Side-chain changes in a minibinder for elongation factor P

The target was elongation factor P from Sphingomonadales.

Target sequence: MSRSALLASAALGMAATQSFPARAEMLDTMPKGQYQCALPGDAAGEAWHPVEGMNFKIINASSYKAPGGARGTYLLTGKAFVFTNGPFSNMRFERTGDNLLRKIEPDGKPGRILCARSAR

Starting binder: SEEQFKQNLIRLLAQIAFAPGVPRKEAESYIRNELGVDFDYKDFDLDGENDEPFYEFIDKNLSTSQVFSAVSHLADKFPDEFPAVKEVFEELQ

In silico complex, binder last:
Amino acid sequence: MSRSALLASAALGMAATQSFPARAEMLDTMPKGQYQCALPGDAAGEAWHPVEGMNFKIINASSYKAPGGARGTYLLTGKAFVFTNGPFSNMRFERTGDNLLRKIEPDGKPGRILCARSAR
Amino acid sequence: SEEQFKQNLIRLLAQIAFAPGVPRKEAESYIRNELGVDFDYKDFDLDGENDEPFYEFIDKNLSTSQVFSAVSHLADKFPDEFPAVKEVFEELQ
């Protein structure tokens, strides 16, 4: 039987800026450099099998280049990576390490393709 | 923290501002005409690796509320081109 409506109303009426949510630490960037994408090998063969046409270069805090030099943008939210513009638009990955991405398939399940930043 | 929130908003703004063509031009127009900030894309290397001057300029010259307004406007204007930006913007709130 408390009357707290006045405090809530006063807070709304006095704020020149809104109180911002605690989730502001979600956004991050991938290390700049070349990423190579590959499938894991089996016990009888090579450790990794490169996936043609999926390599990319992270060029700055928002942008990438695809093979052939076409460019786009990416967004990293916690561990969720998505290409937001360009040739790979809407491809999604999970960040599994500082320099590692795992492809997420269109059904939302983790795939087998891994992308890793090469030395430089 | 509020500083981290502003930096995250600037990263969202960059998603649209670094996209060439109509989205980039609309971002420039909003910052100049609606926010009254003297911003010209030609002063920045948006197509190269040196993006720090862009981030420093936005941080210095726009308030958190102004960056919020720019992201909100641009995400609403380009919902089909940048659906992930709109999704993340809503999650930050």
């Amino acid at each position: 039987m408390s009357r707290s409506a006045l405090l809530a109303s006063a807070a709304l009426g006095m704020a020149a800026t809104q109180s911002f949510p605690a989730r502001a630490e979600m956004l991050d960037t991938m290390p700049k450099g070349q990423y190579q994408c590959a499938l894991p090998g089996d016990a009888a063969g090579e450790a990794w099998h490169p996936v043609e046409g999926m390599n990319f270069k992270i060029i700055n805090a928002s942008s990438y280049k695809a093979p052939g030099g076409a460019r786009g943008t990416y967004l990293l939210t916690g561990k969720a990576f998505v290409f937001t513009n360009g040739p790979f638009s809407n491809m999604r990955f999970e960040r599994t390490g500082d320099n590692l991405l795992r492809k997420i398939e269109p059904d939302g399940k983790p795939g087998r393709i891994l992308c890793a930043r090469s030395a430089r | 923290s509020e500083e981290q929130f502003k930096q995250n908003l600037i990263r969202l703004l960059a998603q649209i501002a670094f996209a060439p063509g109509v989205p980039r031009k609309e971002a420039e127009s909003y910052i100049r005409n609606e926010l009254g900030v003297d911003f010209d894309y030609k002063d920045f290397d948006l197509d190269g690796e040196n993006d720090e001057p862009f981030y420093e300029f936005i941080d210095k010259n726009l308030s958190t509320s102004q960056v919020f307004s720019a992201v909100s406007h641009l995400a609403d204007k380009f919902p089909d081109e940048f659906p992930a930006v709109k999704e993340v913007f809503e999650e930050l709130q």

All structures and outcomes here come from computational prediction of the binding interface, not from measurement.

Trial 1. Following Leu12→Trp, the binder was predicted to bind far less tightly than the parent, meaning the best design so far. Leu12, in the first helix, had packed against the target's Leu27 and Leu75. With tryptophan there was no reliable pose, suggesting that the large ring did not fit between them.

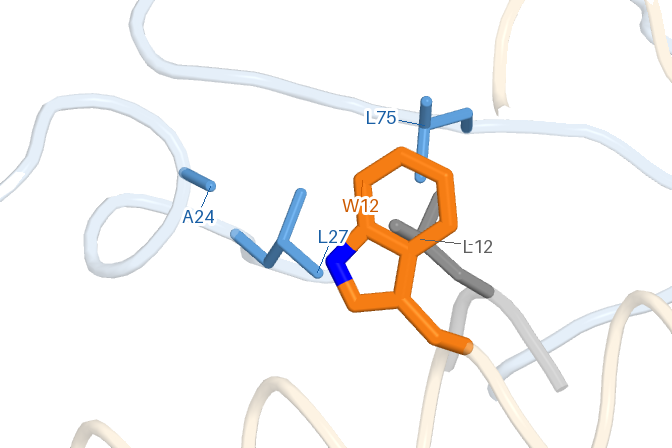
Leu12→Trp near target Ala24, Leu27 and Leu75, with the old side chain gray, the new one orange and target residues blue. In every panel, a dashed line is a polar contact in that particular model; the text goes by what most predictions agree on, which may be fewer bonds.

Trial 2. The binder with Ser1→Leu was expected to bind about as avidly as the parent, which was kept. Neither residue made a lasting target contact from the N-terminus.

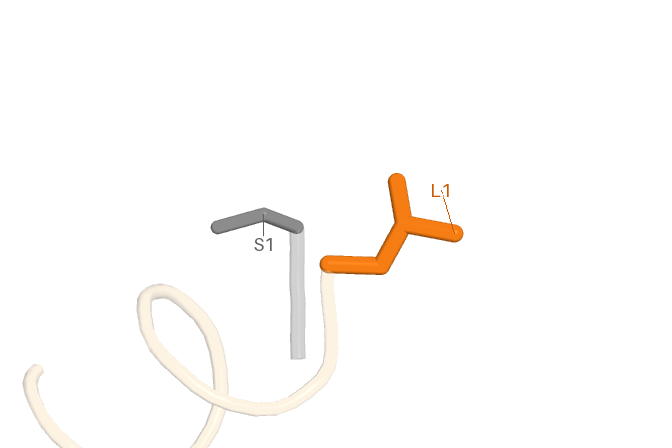
Ser1→Leu, with the old binder overlaid on the new pose and no target residue close enough to draw.

Trial 3. Together, Leu12→Tyr and Glu49→Asp reduced predicted binding. Leu12's packing and loop residue Glu49's contacts, a salt bridge to target Lys57 and packing on Ile59, gave way to an uncertain pose. Another aromatic at position 12 may have crowded the interface, or the shorter aspartate may have lacked reach.

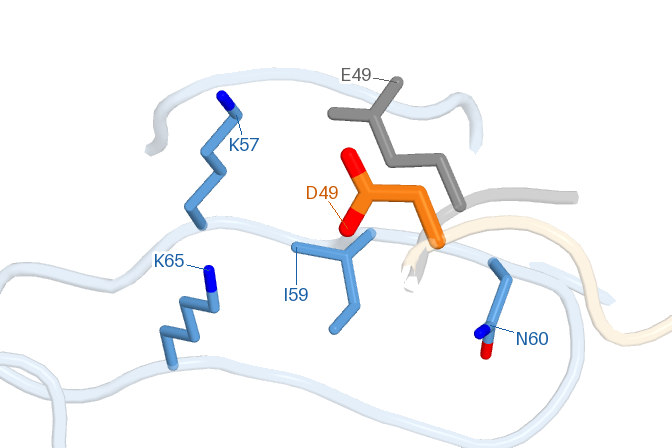
Glu49→Asp near target Lys57, Ile59, Asn60 and Lys65.

Trial 4. After Tyr55→Phe, predicted binding was about as tight as before, and the parent stayed. Tyr55, in the third helix, had rested on target Ala61, whereas phenylalanine made no consistent contact. A few backbone hydrogen bonds shifted elsewhere, and the tyrosine's hydroxyl appeared dispensable.

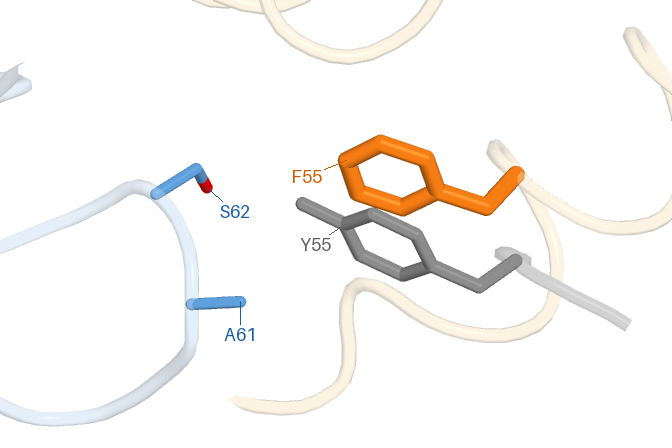
Tyr55→Phe near target Ala61 and Ser62.

Trial 5. The binder with Gln4→Glu and Asn8→Ile was expected to bind less avidly than the parent. In the first helix, Gln4 had made no stable contact, while Glu4 sat near the target's similarly charged Glu25. Ile8 kept Asn8's packing on target Leu27 and added Ala24, but the binder's Leu12 lost touch with Leu27. Either change could have been responsible.

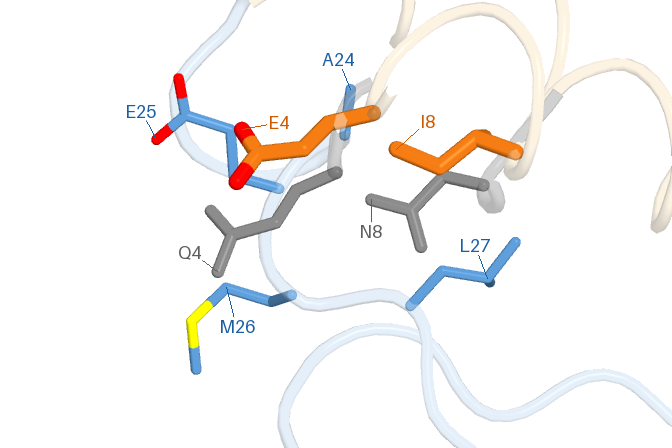
Gln4→Glu and Asn8→Ile near target Ala24, Glu25, Met26 and Leu27.

Trial 6. In this binder, Asn8→Asp and Gln15→Asn greatly boosted predicted binding, and both were carried forward. Asp8 packed on target Leu27 as Asn8 had. Asn15, also in the first helix, retained glutamine's packing on target Leu75 and its hydrogen bonds to Thr84 and the Tyr74 backbone, and added one to Thr73. The shorter amide may have fitted these strands better, though neither change was tested alone.

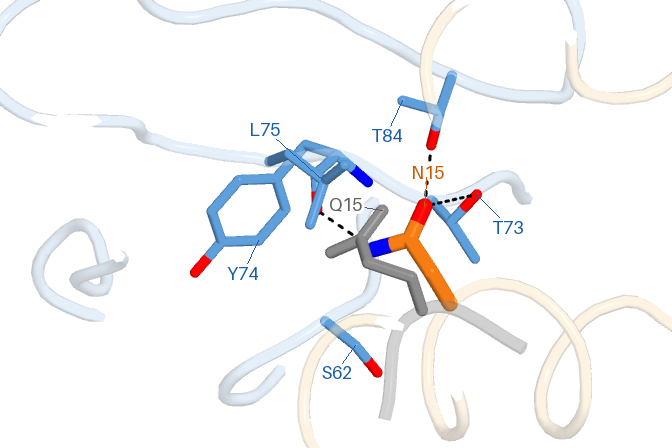
Gln15→Asn near target Ser62, Thr73, Tyr74, Leu75 and Thr84.

Trial 7. Following Ala84→His, the binder was predicted to bind more tightly and became the new parent. From the fifth helix, alanine had touched only target Val82. Histidine packed on Val82 and Thr84 and hydrogen-bonded to Asn90 and Arg92. A ring that both packs and forms hydrogen bonds probably suited this mixed surface, outweighing the contacts lost by the binder's Phe82 and Val85.

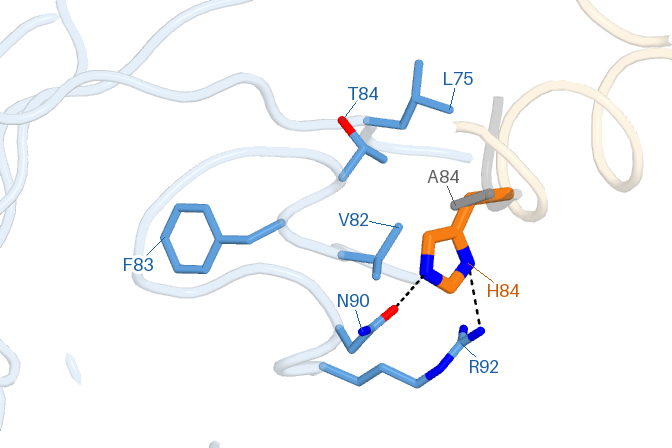
Ala84→His near target Leu75, Val82, Phe83, Thr84, Asn90 and Arg92.

Trial 8. The binder with Ala19→Gln was expected to bind about as avidly as the parent and was not kept. In the loop after the first helix, packing on target Asn85 became a hydrogen bond to it. Meanwhile the binder's Glu49 lost its salt bridge to Lys57, perhaps offsetting any gain.

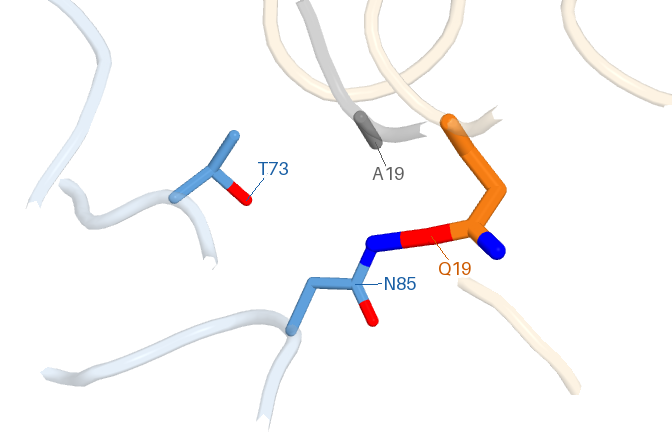
Ala19→Gln near target Thr73 and Asn85.

Trial 9. Glu49→Tyr weakened predicted binding. Glutamate had paired with target Lys57 and packed on Ile59. Tyrosine instead lay against target Lys32 and hydrogen-bonded to it through the backbone. These contacts apparently could not replace an acid reaching a positively charged partner.

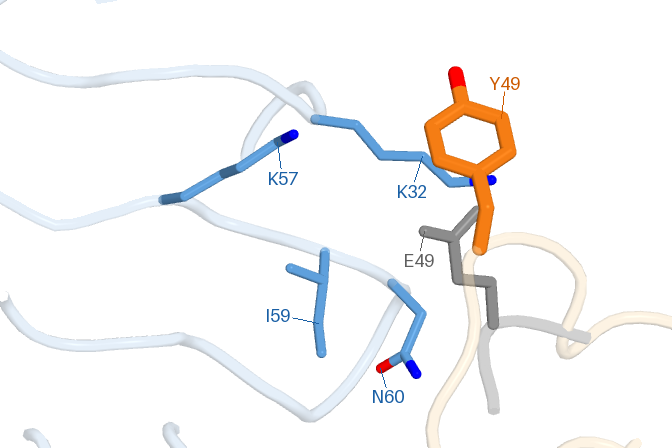
Glu49→Tyr near target Lys32, Lys57, Ile59 and Asn60.

Trial 10. With Gln4→Glu, this time alone, the binder was predicted to bind more tightly, and the change was kept. In this parent Gln4 had packed on target Met26, while Glu4 only grazed Arg23. Attraction to the arginine was possible, but so faint a contact did not explain the gain. The result cast suspicion on Ile8 in trial 5, although that parent was different.

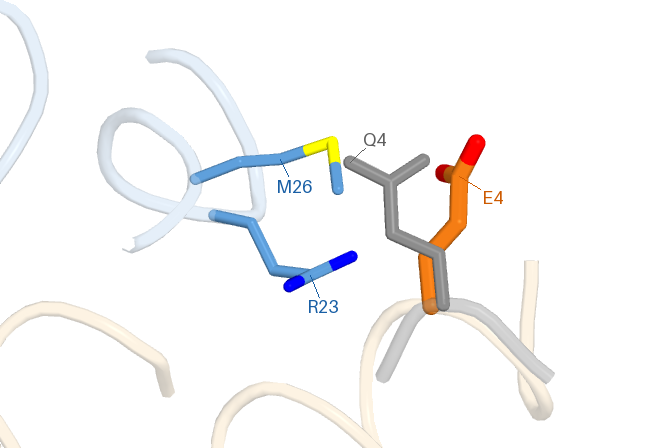
Gln4→Glu near target Arg23 and Met26.

Trial 11. The binder with Arg11→Asp was expected to bind far less avidly than the parent. Arg11, in the first helix, had packed on target Leu27 and hydrogen-bonded to its backbone. Aspartate kept only the packing, and the binder's Ala19 and Leu46 lost their contacts with Asn85 and Arg71. A short acid cannot normally donate a hydrogen bond, and it may also have been repelled by target Asp28.

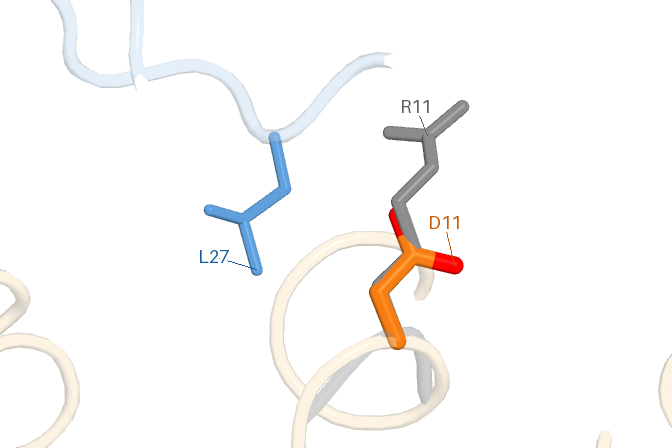
Arg11→Asp near target Leu27, with the old binder overlaid on the new pose.

Trial 12. Arg11→Gln left predicted binding essentially unaltered, so arginine stayed. Glutamine still packed on target Leu27, and the backbone hydrogen bond moved from Leu27 to Asp28. Taken with the aspartate result, this suggested that position 11 needed a fairly long hydrogen-bond donor more than a positive charge.

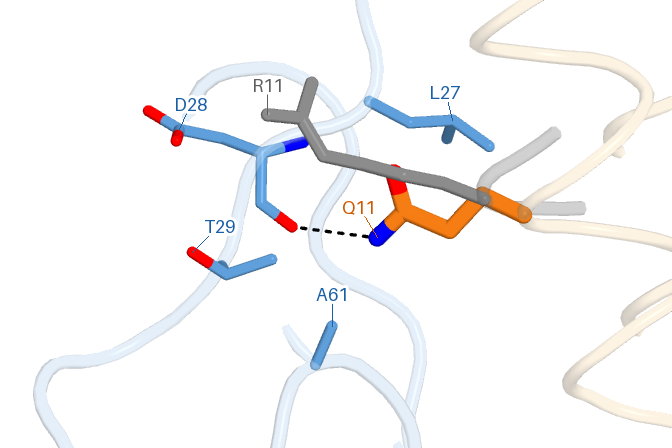
Arg11→Gln near target Leu27, Asp28, Thr29 and Ala61.

Trial 13. Following Tyr55→Leu and Phe82→Val, the binder was predicted to bind about as tightly as the parent, which was retained. Leu55 merely brushed target Ala61, where tyrosine had packed, and neither residue at loop position 82 held a contact. Some backbone hydrogen bonds were traded elsewhere. Neither aromatic ring seemed essential.

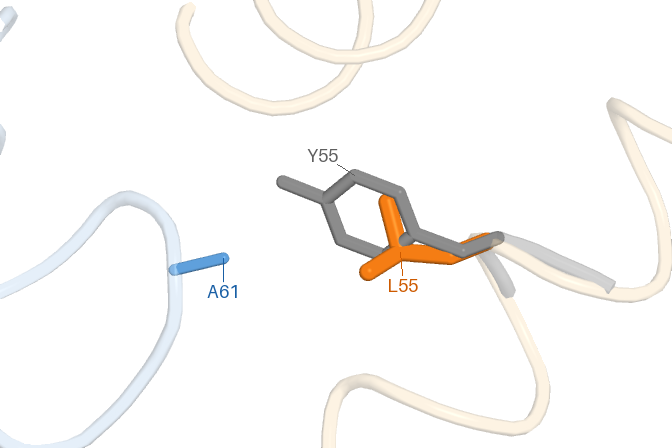
Tyr55→Leu near target Ala61, with the old binder overlaid on the new pose.

Trial 14. The binder with Leu92→Val was expected to match the parent's avidity and was not adopted. Near the end of the fifth helix, leucine had only skimmed target Arg23 and Leu27. Valine packed on Met26 and made a backbone hydrogen bond to Arg23, but these peripheral contacts evidently added little.

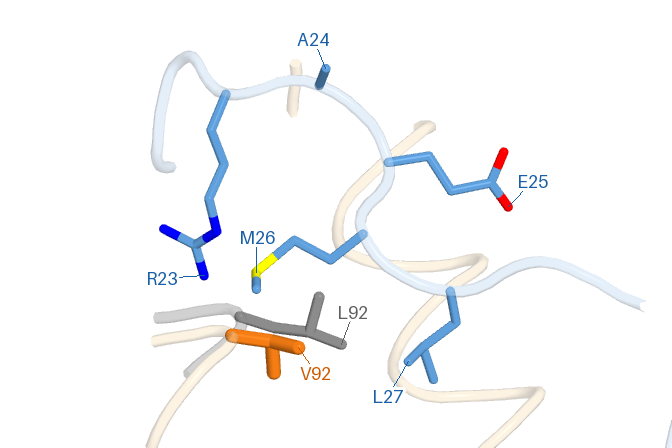
Leu92→Val near target Arg23, Ala24, Glu25, Met26 and Leu27.

Trial 15. In this binder, Phe18→His reduced predicted binding. At the end of the first helix, phenylalanine had lightly touched target Asn60, Ser62, Ser63, Arg71 and Thr73, whereas histidine packed on Ser62. Binder Leu46 switched its backbone hydrogen bond from Arg71 to Asn60, and Glu49 left Ile59. The larger, nonpolar ring may have helped position their loop.

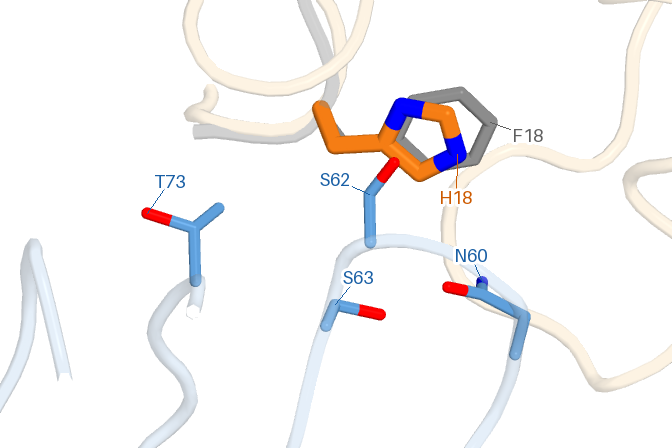
Phe18→His near target Asn60, Ser62, Ser63 and Thr73.

Trial 16. After Glu87→Asp, predicted binding was about as tight as the parent's, and the change was dropped. Glu87, in the fifth helix, had only a marginal contact with target Arg92, and aspartate had no persistent one, so there was probably little to lose.

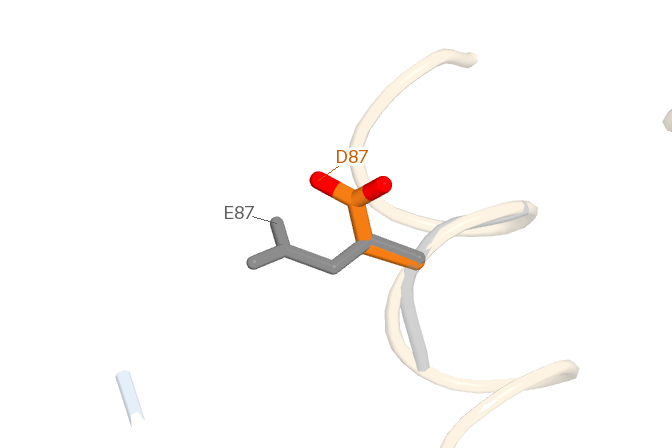
Glu87→Asp, with the old binder overlaid on the new pose and no target residue close enough to draw.

The best design came from trial 10 and carried Gln4→Glu, Asn8→Asp, Gln15→Asn and Ala84→His. It had a confidently modelled interface and was predicted to bind far more tightly than the starting binder.

Final binder: SEEEFKQDLIRLLANIAFAPGVPRKEAESYIRNELGVDFDYKDFDLDGENDEPFYEFIDKNLSTSQVFSAVSHLADKFPDEFPHVKEVFEELQ

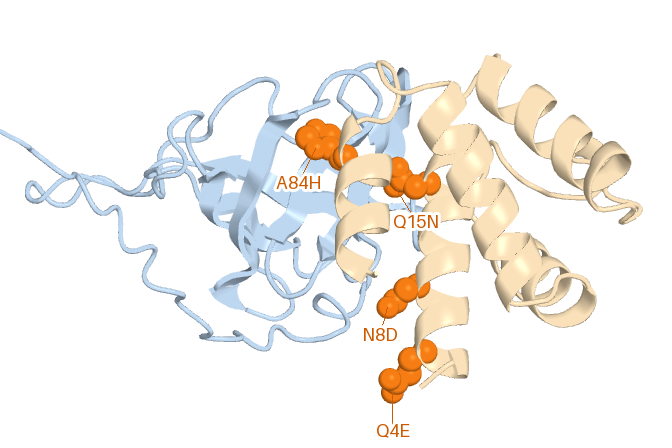
The final complex, with the target pale blue, the binder pale orange and the changed side chains as orange spheres.

Against this target, the predictions favored a first helix with leucine at position 12 packing on target Leu27 and Leu75, and a long hydrogen-bond donor, arginine or glutamine, at 11. They favored Asp8 and Asn15 as a pair, with Asp8 reaching the target's Leu27 backbone in the final model and Asn15 bonding to Thr84 and the Tyr74 backbone. Glutamate helped at position 4, for unclear reasons.

Across the target's strands, the models preferred histidine at binder position 84, packing on Val82 and Thr84 and bonding to Asn90 and Arg92. The binder's loop from 46 to 49 held target Arg71 and Asn60 through its backbone and Lys57 through Glu49. Binder positions 1, 19, 55, 82, 87 and 92 tolerated the changes tried. The predictions argued against bulky aromatics at 12, aspartate at 11, histidine in place of Phe18 and tyrosine in place of Glu49.